# Nanobody variants against PqqD

The target was coenzyme PQQ synthesis protein D (PqqD) from Frankiaceae.

Target sequence: MIQVRAGVLAADLGEEIVLLHPDDGAYFSLNETGTQLWRLLCAGPVAENTLIGAVADQLAAGWMVERRTAESDARALLAELAECGLVTGAEP

Starting nanobody, numbered sequentially: QVQLQESGGGLVQPGGSLRLSCAASGSISGIDYMGWYRQPPGKQREWVATIFNNGNKAYADSVKGRFAISRDNAKNTVYLQMNDLKPEDTAVYYCNAYEDEETSWGQGTQVTVSS

Computed backbone of the complex, before any changes:
């Protein structure tokens, strides 16, 4: 189950969300893919494949992007967030 | 592949309420998530709400606090309760379902909010 790391702060700037890591103050600006992923995670913990599928559906619905491309982008972003310590549960 | 059919659309005055239903052809208890999207006139389809298998729910900012997604596993149906409707909510509303890495879509139901 993927979930938001405790203590991460988020500022919604409309077109982007900015995250602040609680331990070192590093920040991370989310693009549209990351913004959608983050909003779904704020609803609570979610299985990785389910999260990726939901983000992919949202991106593909509005942009006529191939769904497989949207899945790849979402997976890459999730991996980056995990490396930055902004989410937990990426590996059971 | 699950088949989905939306219903409950119609004409409603601003400030009114409407409940949409999405009936599935089979059991929804094993479906990873179901959700609602809408396509306003002349615009791209946009996400409205999602309900996950574990009951967690997420909403687009534009409908948060006014719309509520729910499900009834016994009836294999997902609902969208829409309150305090506004003209900008006018759209064709679509239901979707995600299972086995595949998304299924319904045919849509029209919601028109007009005085």
């Amino acid at each position: 189950m993927i979930q938001v790391r405790a203590g991460v702060l988020a500022a919604d700037l409309g077109e982007e969300i900015v995250l602040l890591h609680p331990d070192d103050g590093a920040y991370f600006s989310l693009n549209e893919t990351g913004t959608q992923l983050w909003r779904l995670l704020c609803a609570g913990p979610v299985a990785e494949n389910t999260l990726i599928g939901a983000v992919a559906d949202q991106l593909a619905a509005g942009w006529m992007v191939e769904r497989r491309t949207a899945e790849s982008d979402a997976r890459a972003l999730l991996a980056e967030l995990a490396e930055c310590g902004l989410v937990t549960g990426a590996e059971p | 592949q699950v088949q989905l059919q939306e219903s409950g659309g119609g004409l409603v005055q601003p400030g009114g309420s409407l409940r949409l239903s999405c009936a599935a052809s089979g059991s929804i208890s094993g479906i990873d998530y179901m959700g609602w999207y809408r396509q306003p006139p002349g615009k791209q389809r946009e996400w409205v709400a999602t309900i996950f298998n574990n009951g967690n729910k997420a909403y687009a900012d534009s409908v948060k606090g006014r719309f509520a997604i729910s499900r009834d596993n016994a009836k294999n149906t997902v609902y969208l309760q829409m309150n305090d409707l506004k003209p900008e909510d006018t759209a064709v509303y679509y239901c979707n379902a995600y299972e086995d890495e595949e998304t299924s879509w319904g045919q849509g139901t029209q919601v028109t909010v007009s005085s």

All structures and binding effects here were computed, not measured.

## 1. F52W and N56I

The prediction for F52W with N56I was weaker binding. In CDR2, F52 had rested against target L40, V46 and T50, and N56 against target A43. The variant could not be placed reliably, perhaps because the larger indole crowded that patch.

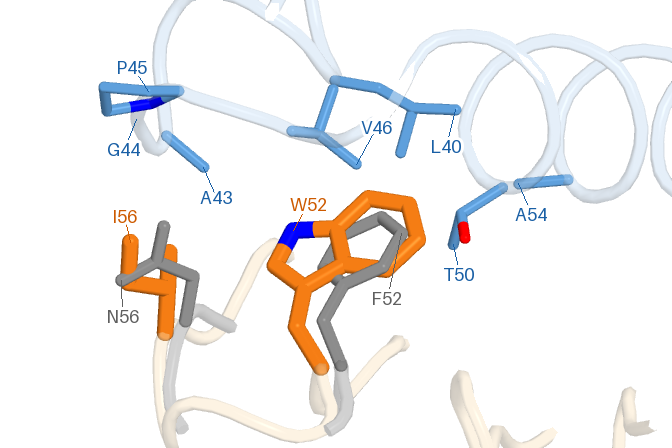
F52W and N56I near target L40, A43, V46 and T50, with old side chains gray, new ones orange and target residues blue. Only one of the repeated predictions is pictured each time, with dashes for its possible hydrogen bonds; the text counts only contacts that most of the models share.

## 2. Y33E, N96D and Y98K

Modelling put Y33E, N96D and Y98K far below the parent, with no dependable pose. CDR1's Y33 had lain along a target helix, hydrogen-bonding to D57 and the G53 and A54 backbone. In CDR3, N96 had grazed target D57 and Y98 had covered G53. Two new carboxylates near D57 may have been repelled.

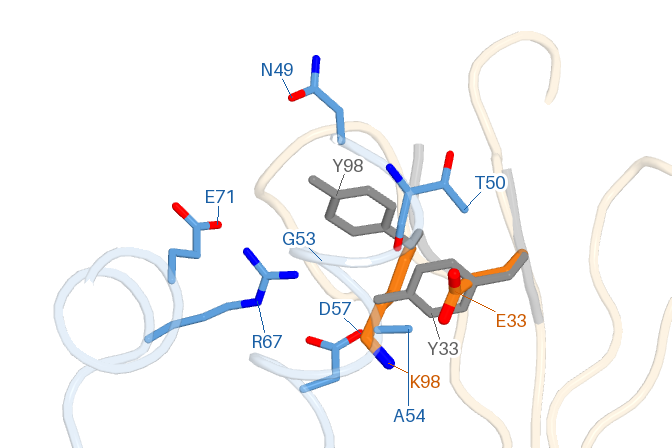
Y33E and Y98K overlaid on the parent's pose, near target G53, A54 and D57.

## 3. Y33W and Y98F

With Y33W and Y98F, the nanobody was predicted to hold much less firmly. Both positions stayed aromatic, yet no convincing complex emerged. Tryptophan probably could not reproduce Y33's fit and hydrogen bonds, although Y98 lost its hydroxyl too.

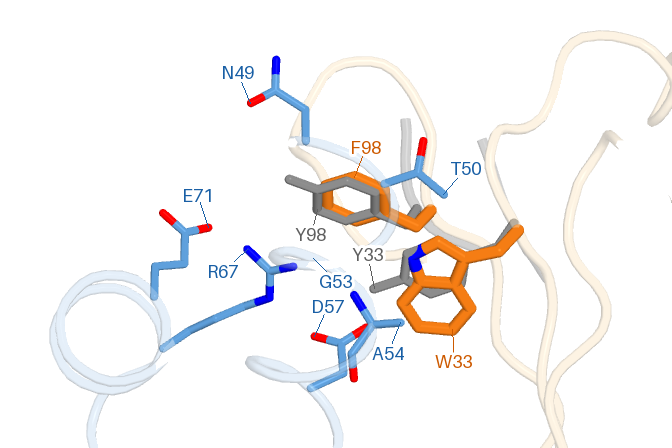
Y33W and Y98F near target G53, A54 and D57.

## 4. N56P and Y98E

When N56P and Y98E were introduced, predicted binding held steady, and the parent was retained. Compact P56 kept the contact with target A43 and added G44. E98 left target G53 and only brushed R67, suggesting that Y98 had contributed modestly, unless the replacements offset each other.

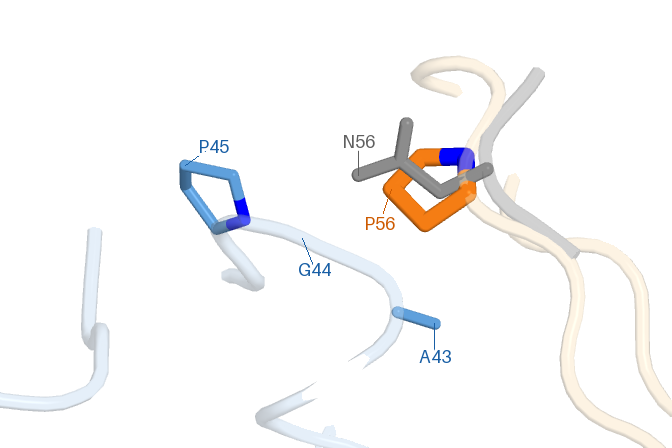
N56P beside target A43, G44 and P45.

## 5. Y33R and N54R

The computed verdict on Y33R with N54R was strongly destabilizing. CDR2's N54 had only skimmed target P45, so losing Y33 seemed the likelier reason the pose became uncertain. Arginine could in principle pair with target D57, but lacks a rigid ring to lay against the helix.

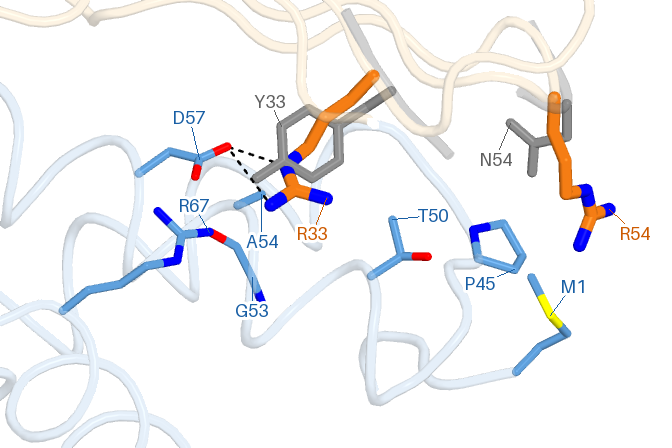
Y33R and N54R near target P45, G53, A54 and D57.

## 6. D32S and K57Y

D32S with K57Y fell below the parent in predicted binding. Old and new side chains alike made only glancing contact, CDR1 position 32 with target T50 and CDR2 position 57 with target A43. Framework Q44 lost target G62, but the local contacts did not explain the decline.

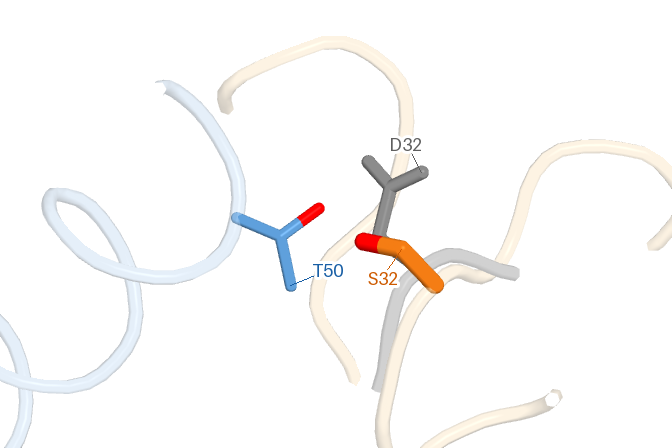
D32S beside target T50.

## 7. Y98R and E101G

With Y98R and E101G, the modelled grip was firmer, and this variant became the parent. R98 still covered target G53 and added a salt bridge to E71, despite the like charge of nearby R67. CDR3 position 101 gave up a marginal contact with target R67, and binder T103 lost its hydrogen bond there. The salt bridge plausibly helped, though neither replacement was tested alone.

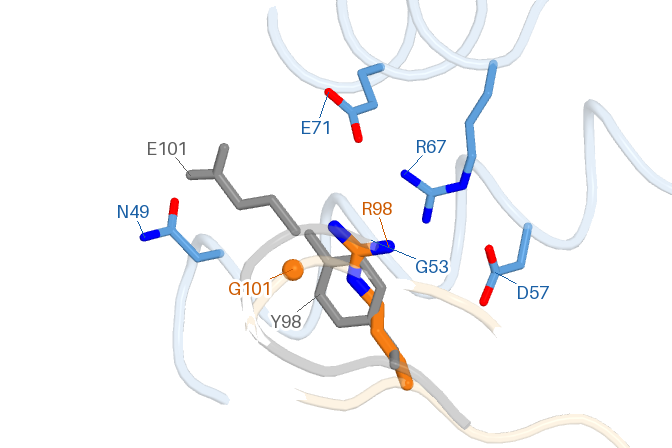
Y98R and E101G near target G53, D57, R67 and E71.

## 8. D32N and A58R

Introducing D32N and A58R sharply reduced predicted binding and left the pose unresolved. D32 had been peripheral, whereas CDR2's A58 had sat against target L40. A long cation there, close to target R39, was the more suspect change.

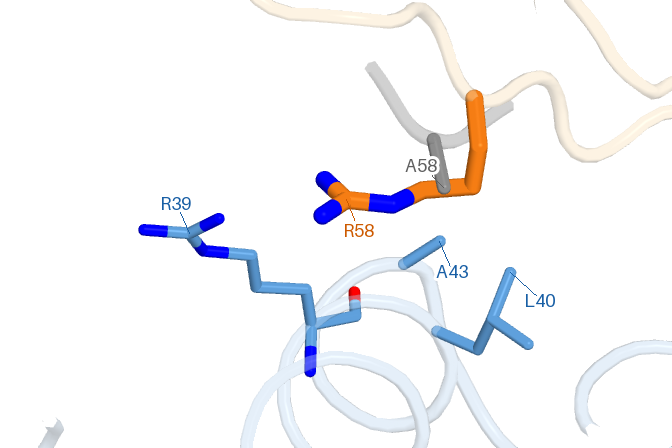
A58R near target R39, L40 and A43.

## 9. K57I and A58I

K57I with A58I was predicted to stabilize binding, and both were carried forward. I57 still only grazed target A43, while I58 reached R39 as well as L40, possibly adding nonpolar contact. The interface also shifted: binder R45 and T50 gained hydrogen bonds to target G62 and Q58 respectively, framework Y37 lost its bond to Q58, and framework W47 exchanged L40 for Q36.

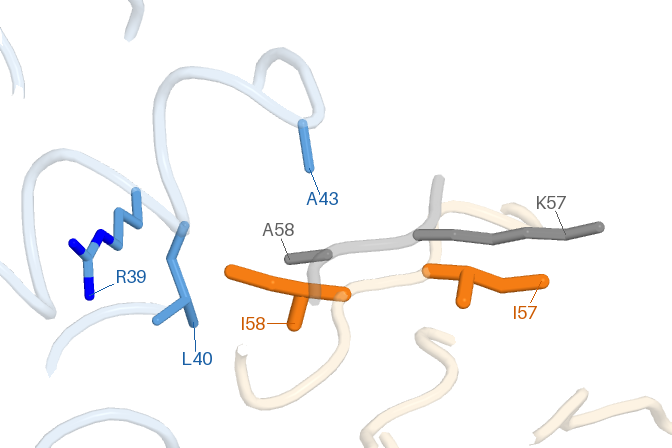
A58I and K57I near target R39, L40 and A43.

## 10. I57A and R98G

The calculations placed I57A with R98G below the parent. Neither new residue kept a steady contact, and binder Y33 lost its hold on target T50 and its hydrogen bond to A54. R98 had by then shown only an unfavorable proximity to target R67, so its own contacts did not explain the loss.

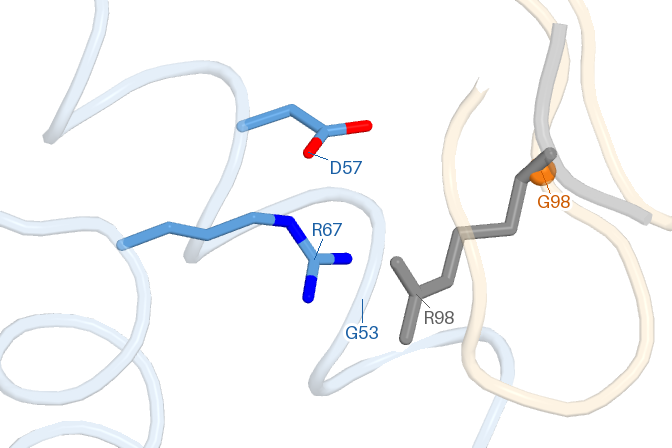
R98G near target G53, D57 and R67.

## 11. N56Y and R98V

With N56Y and R98V, the expected hold was far weaker, and no reliable complex formed. Besides removing the arginine, this variant sacrificed N56's hydrogen bond to the target A43 backbone. Tyrosine may have been too bulky where proline had fitted.

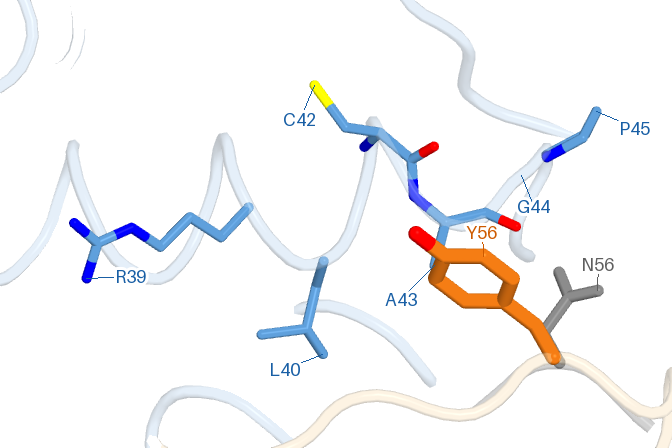
N56Y overlaid on the parent's pose, near target A43, G44 and P45.

## 12. F52T, N56H and T103W

When F52T, N56H and T103W were introduced, predicted binding dropped steeply. F52 had covered target L40, T50 and A54, N56 had bonded to A43, and CDR3's T103 to D57. With three contact sites altered and no trustworthy pose, the blame could not be apportioned.

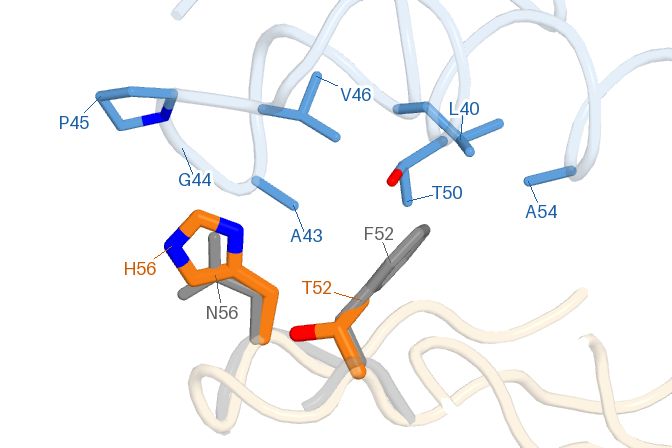
F52T and N56H overlaid on the parent's pose, near target L40, A43, T50 and A54.

## 13. F52W and N56L

F52W with N56L was computed to be severely destabilizing. As in the first variant, a larger ring and a branched hydrophobe left the binding mode undefined. Leucine could not replace N56's side-chain hydrogen bonding, and tryptophan may have overfilled the space by target L40.

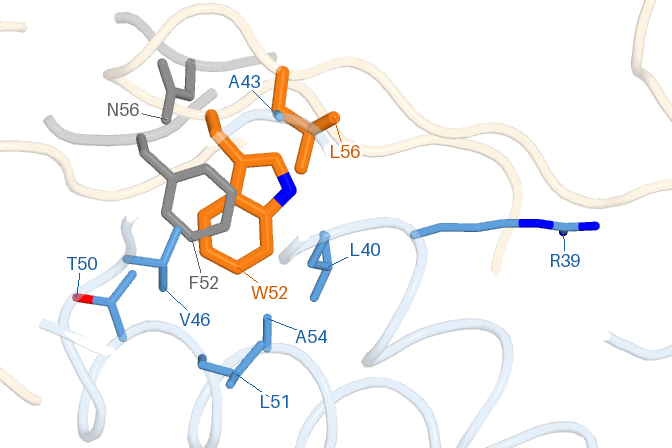
F52W and N56L near target L40, A43, T50 and A54.

## 14. I58A, E102G and T103L

Modelling placed I58A, E102G and T103L above the parent, and all three were kept. The restored A58 only brushed target R39 and L40, so isoleucine was evidently dispensable. CDR3 position 102 had no steady contact either way, and L103 lay against target D57 without threonine's hydrogen bond. Binder D32 gained a hydrogen bond to target T50, and N56 switched its bond from A43 to G44. The benefit may therefore have been indirect.

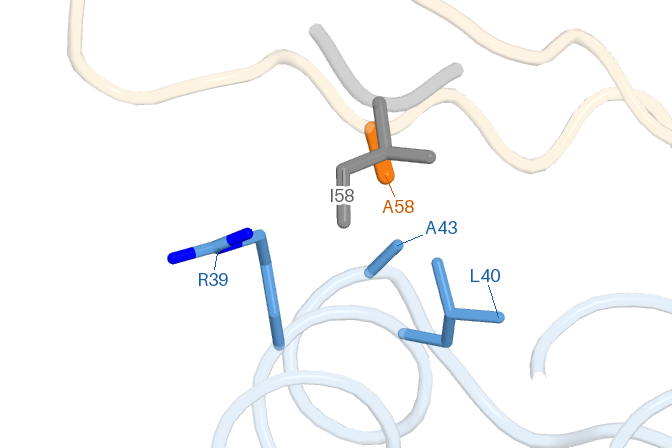
I58A near target R39, L40 and A43.

## 15. F52I and R98S

With F52I and R98S, the predicted hold was much looser. I52 retained target L40 and T50 but no longer reached A54. R98, which in this parent formed a salt bridge with target D57, gave way to a serine without steady contacts. Either loss could have mattered.

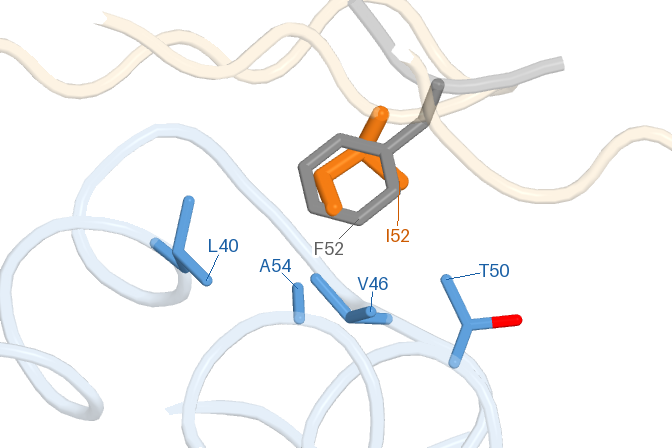
F52I near target L40, T50 and A54.

## 16. Y33D and L103T

Predicted binding fell sharply on introducing Y33D and L103T, and the pose became unreliable. Both positions had touched target D57. Threonine had been accommodated in earlier parents, which pointed toward aspartate: it removed Y33's ring and put negative charge near an acidic residue.

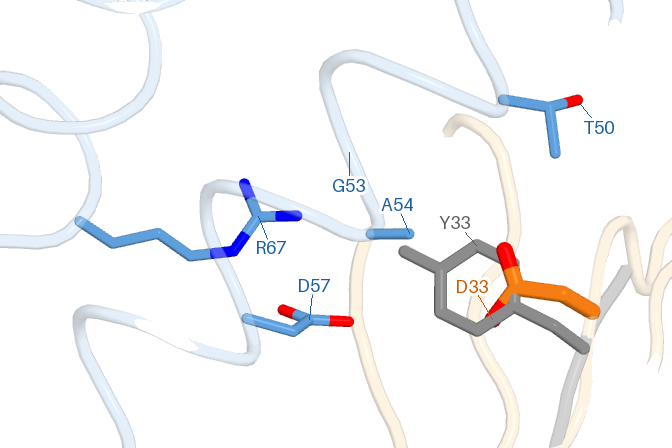
Y33D near target G53, A54 and D57.

## 17. D32T, N54V and N56F

The prediction for D32T, N54V and N56F was strongly unfavorable, with no settled pose. D32 had hydrogen-bonded to target T50, N54 to the P45 backbone, and N56 to the G44 and P45 backbone. Nonpolar side chains presumably left that target loop without its polar partners.

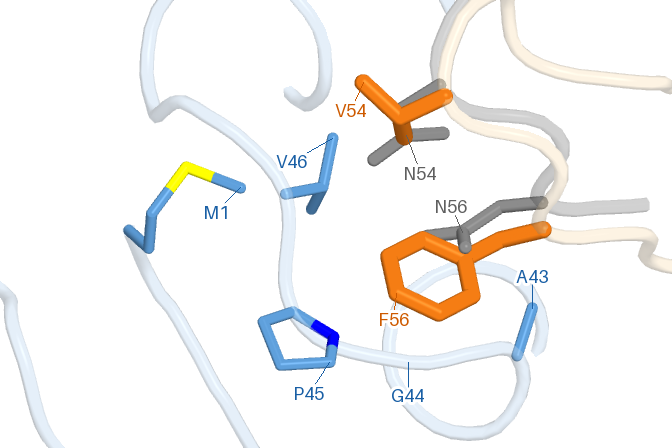
N56F and N54V near target A43, G44 and P45.

## 18. R98Y and L103T

R98Y with L103T, both returns to starting residues, came out far below the parent in the calculations. Y98 touched target G53 and R67, and T103 regained hydrogen bonds to D57 and R67. These apparently did not compensate for losing the salt bridge to D57 and binder D32's contacts with target T50.

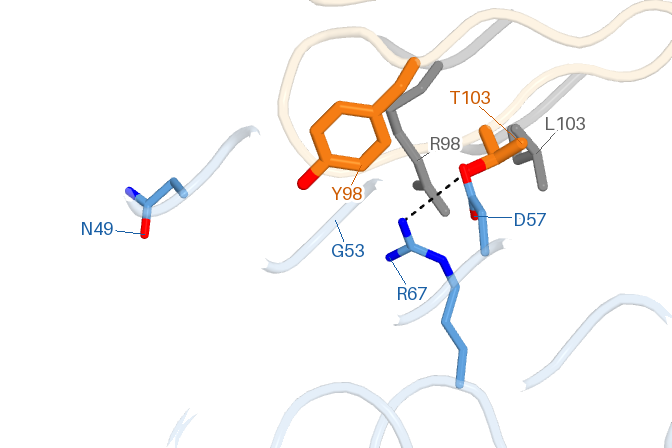
R98Y and L103T near target G53, D57 and R67.

## 19. Y33I and N56I

With Y33I and N56I, the nanobody was expected to bind far less firmly and could not be positioned with confidence. Isoleucine side chains could supply neither Y33's hydrogen bonds to the target helix nor N56's to the G44–P45 loop, the likely cause.

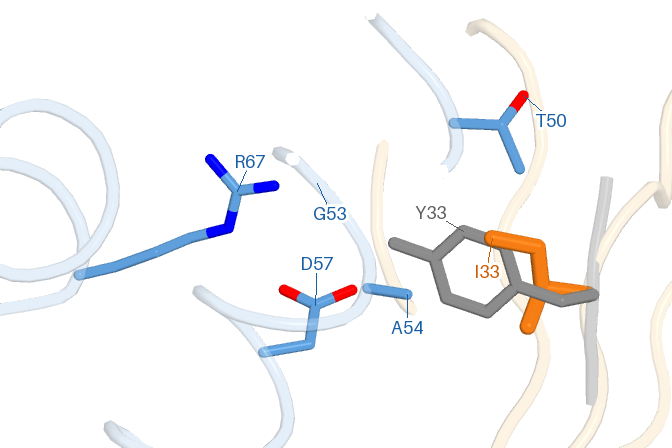
Y33I overlaid on the parent's pose, near target G53, A54 and D57.

## The final design

Variant 14 was the best overall, carrying K57I, Y98R, E101G, E102G and T103L. Its interface was confidently modelled, and its predicted binding was far better than the starting design's.

Final sequence: QVQLQESGGGLVQPGGSLRLSCAASGSISGIDYMGWYRQPPGKQREWVATIFNNGNIAYADSVKGRFAISRDNAKNTVYLQMNDLKPEDTAVYYCNAREDGGLSWGQGTQVTVSS

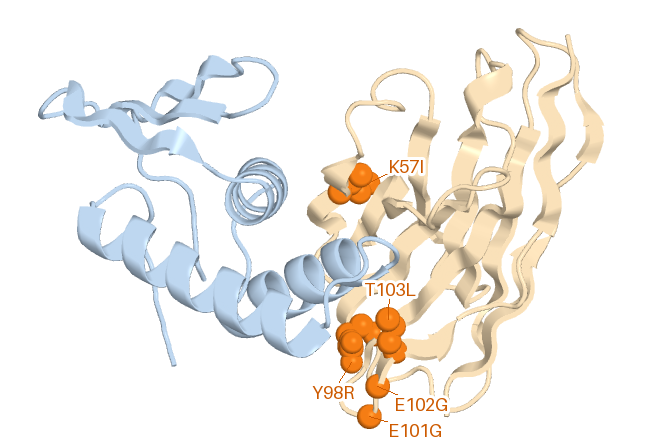
The final complex, with the target pale blue, the binder pale orange and side chains that differ from the start as orange spheres.

## What this target wants

The predictions favored tyrosine at binder position 33, lying along the target's T50–D57 helix and hydrogen-bonding to it, and phenylalanine at 52, over target L40, T50 and A54. Every variant altering either fared worse, though always alongside other replacements. Binder N54 and N56 suited the backbone of the target's G44–P45 loop, and D32 bonded to target T50. In CDR3, arginine at 98 and leucine at 103 were favored beside target D57, with glycines at 101 and 102.

The unaltered framework also carried the interface: Y37 and W47 met target Q58, Q44 and R45 engaged the A61–M64 stretch, and D61 paired with target R39.

The predictions argued against acidic residues at binder position 33, larger or smaller side chains at 52, rings or branched hydrophobes other than proline at 56, and arginine at 58, where alanine sufficed.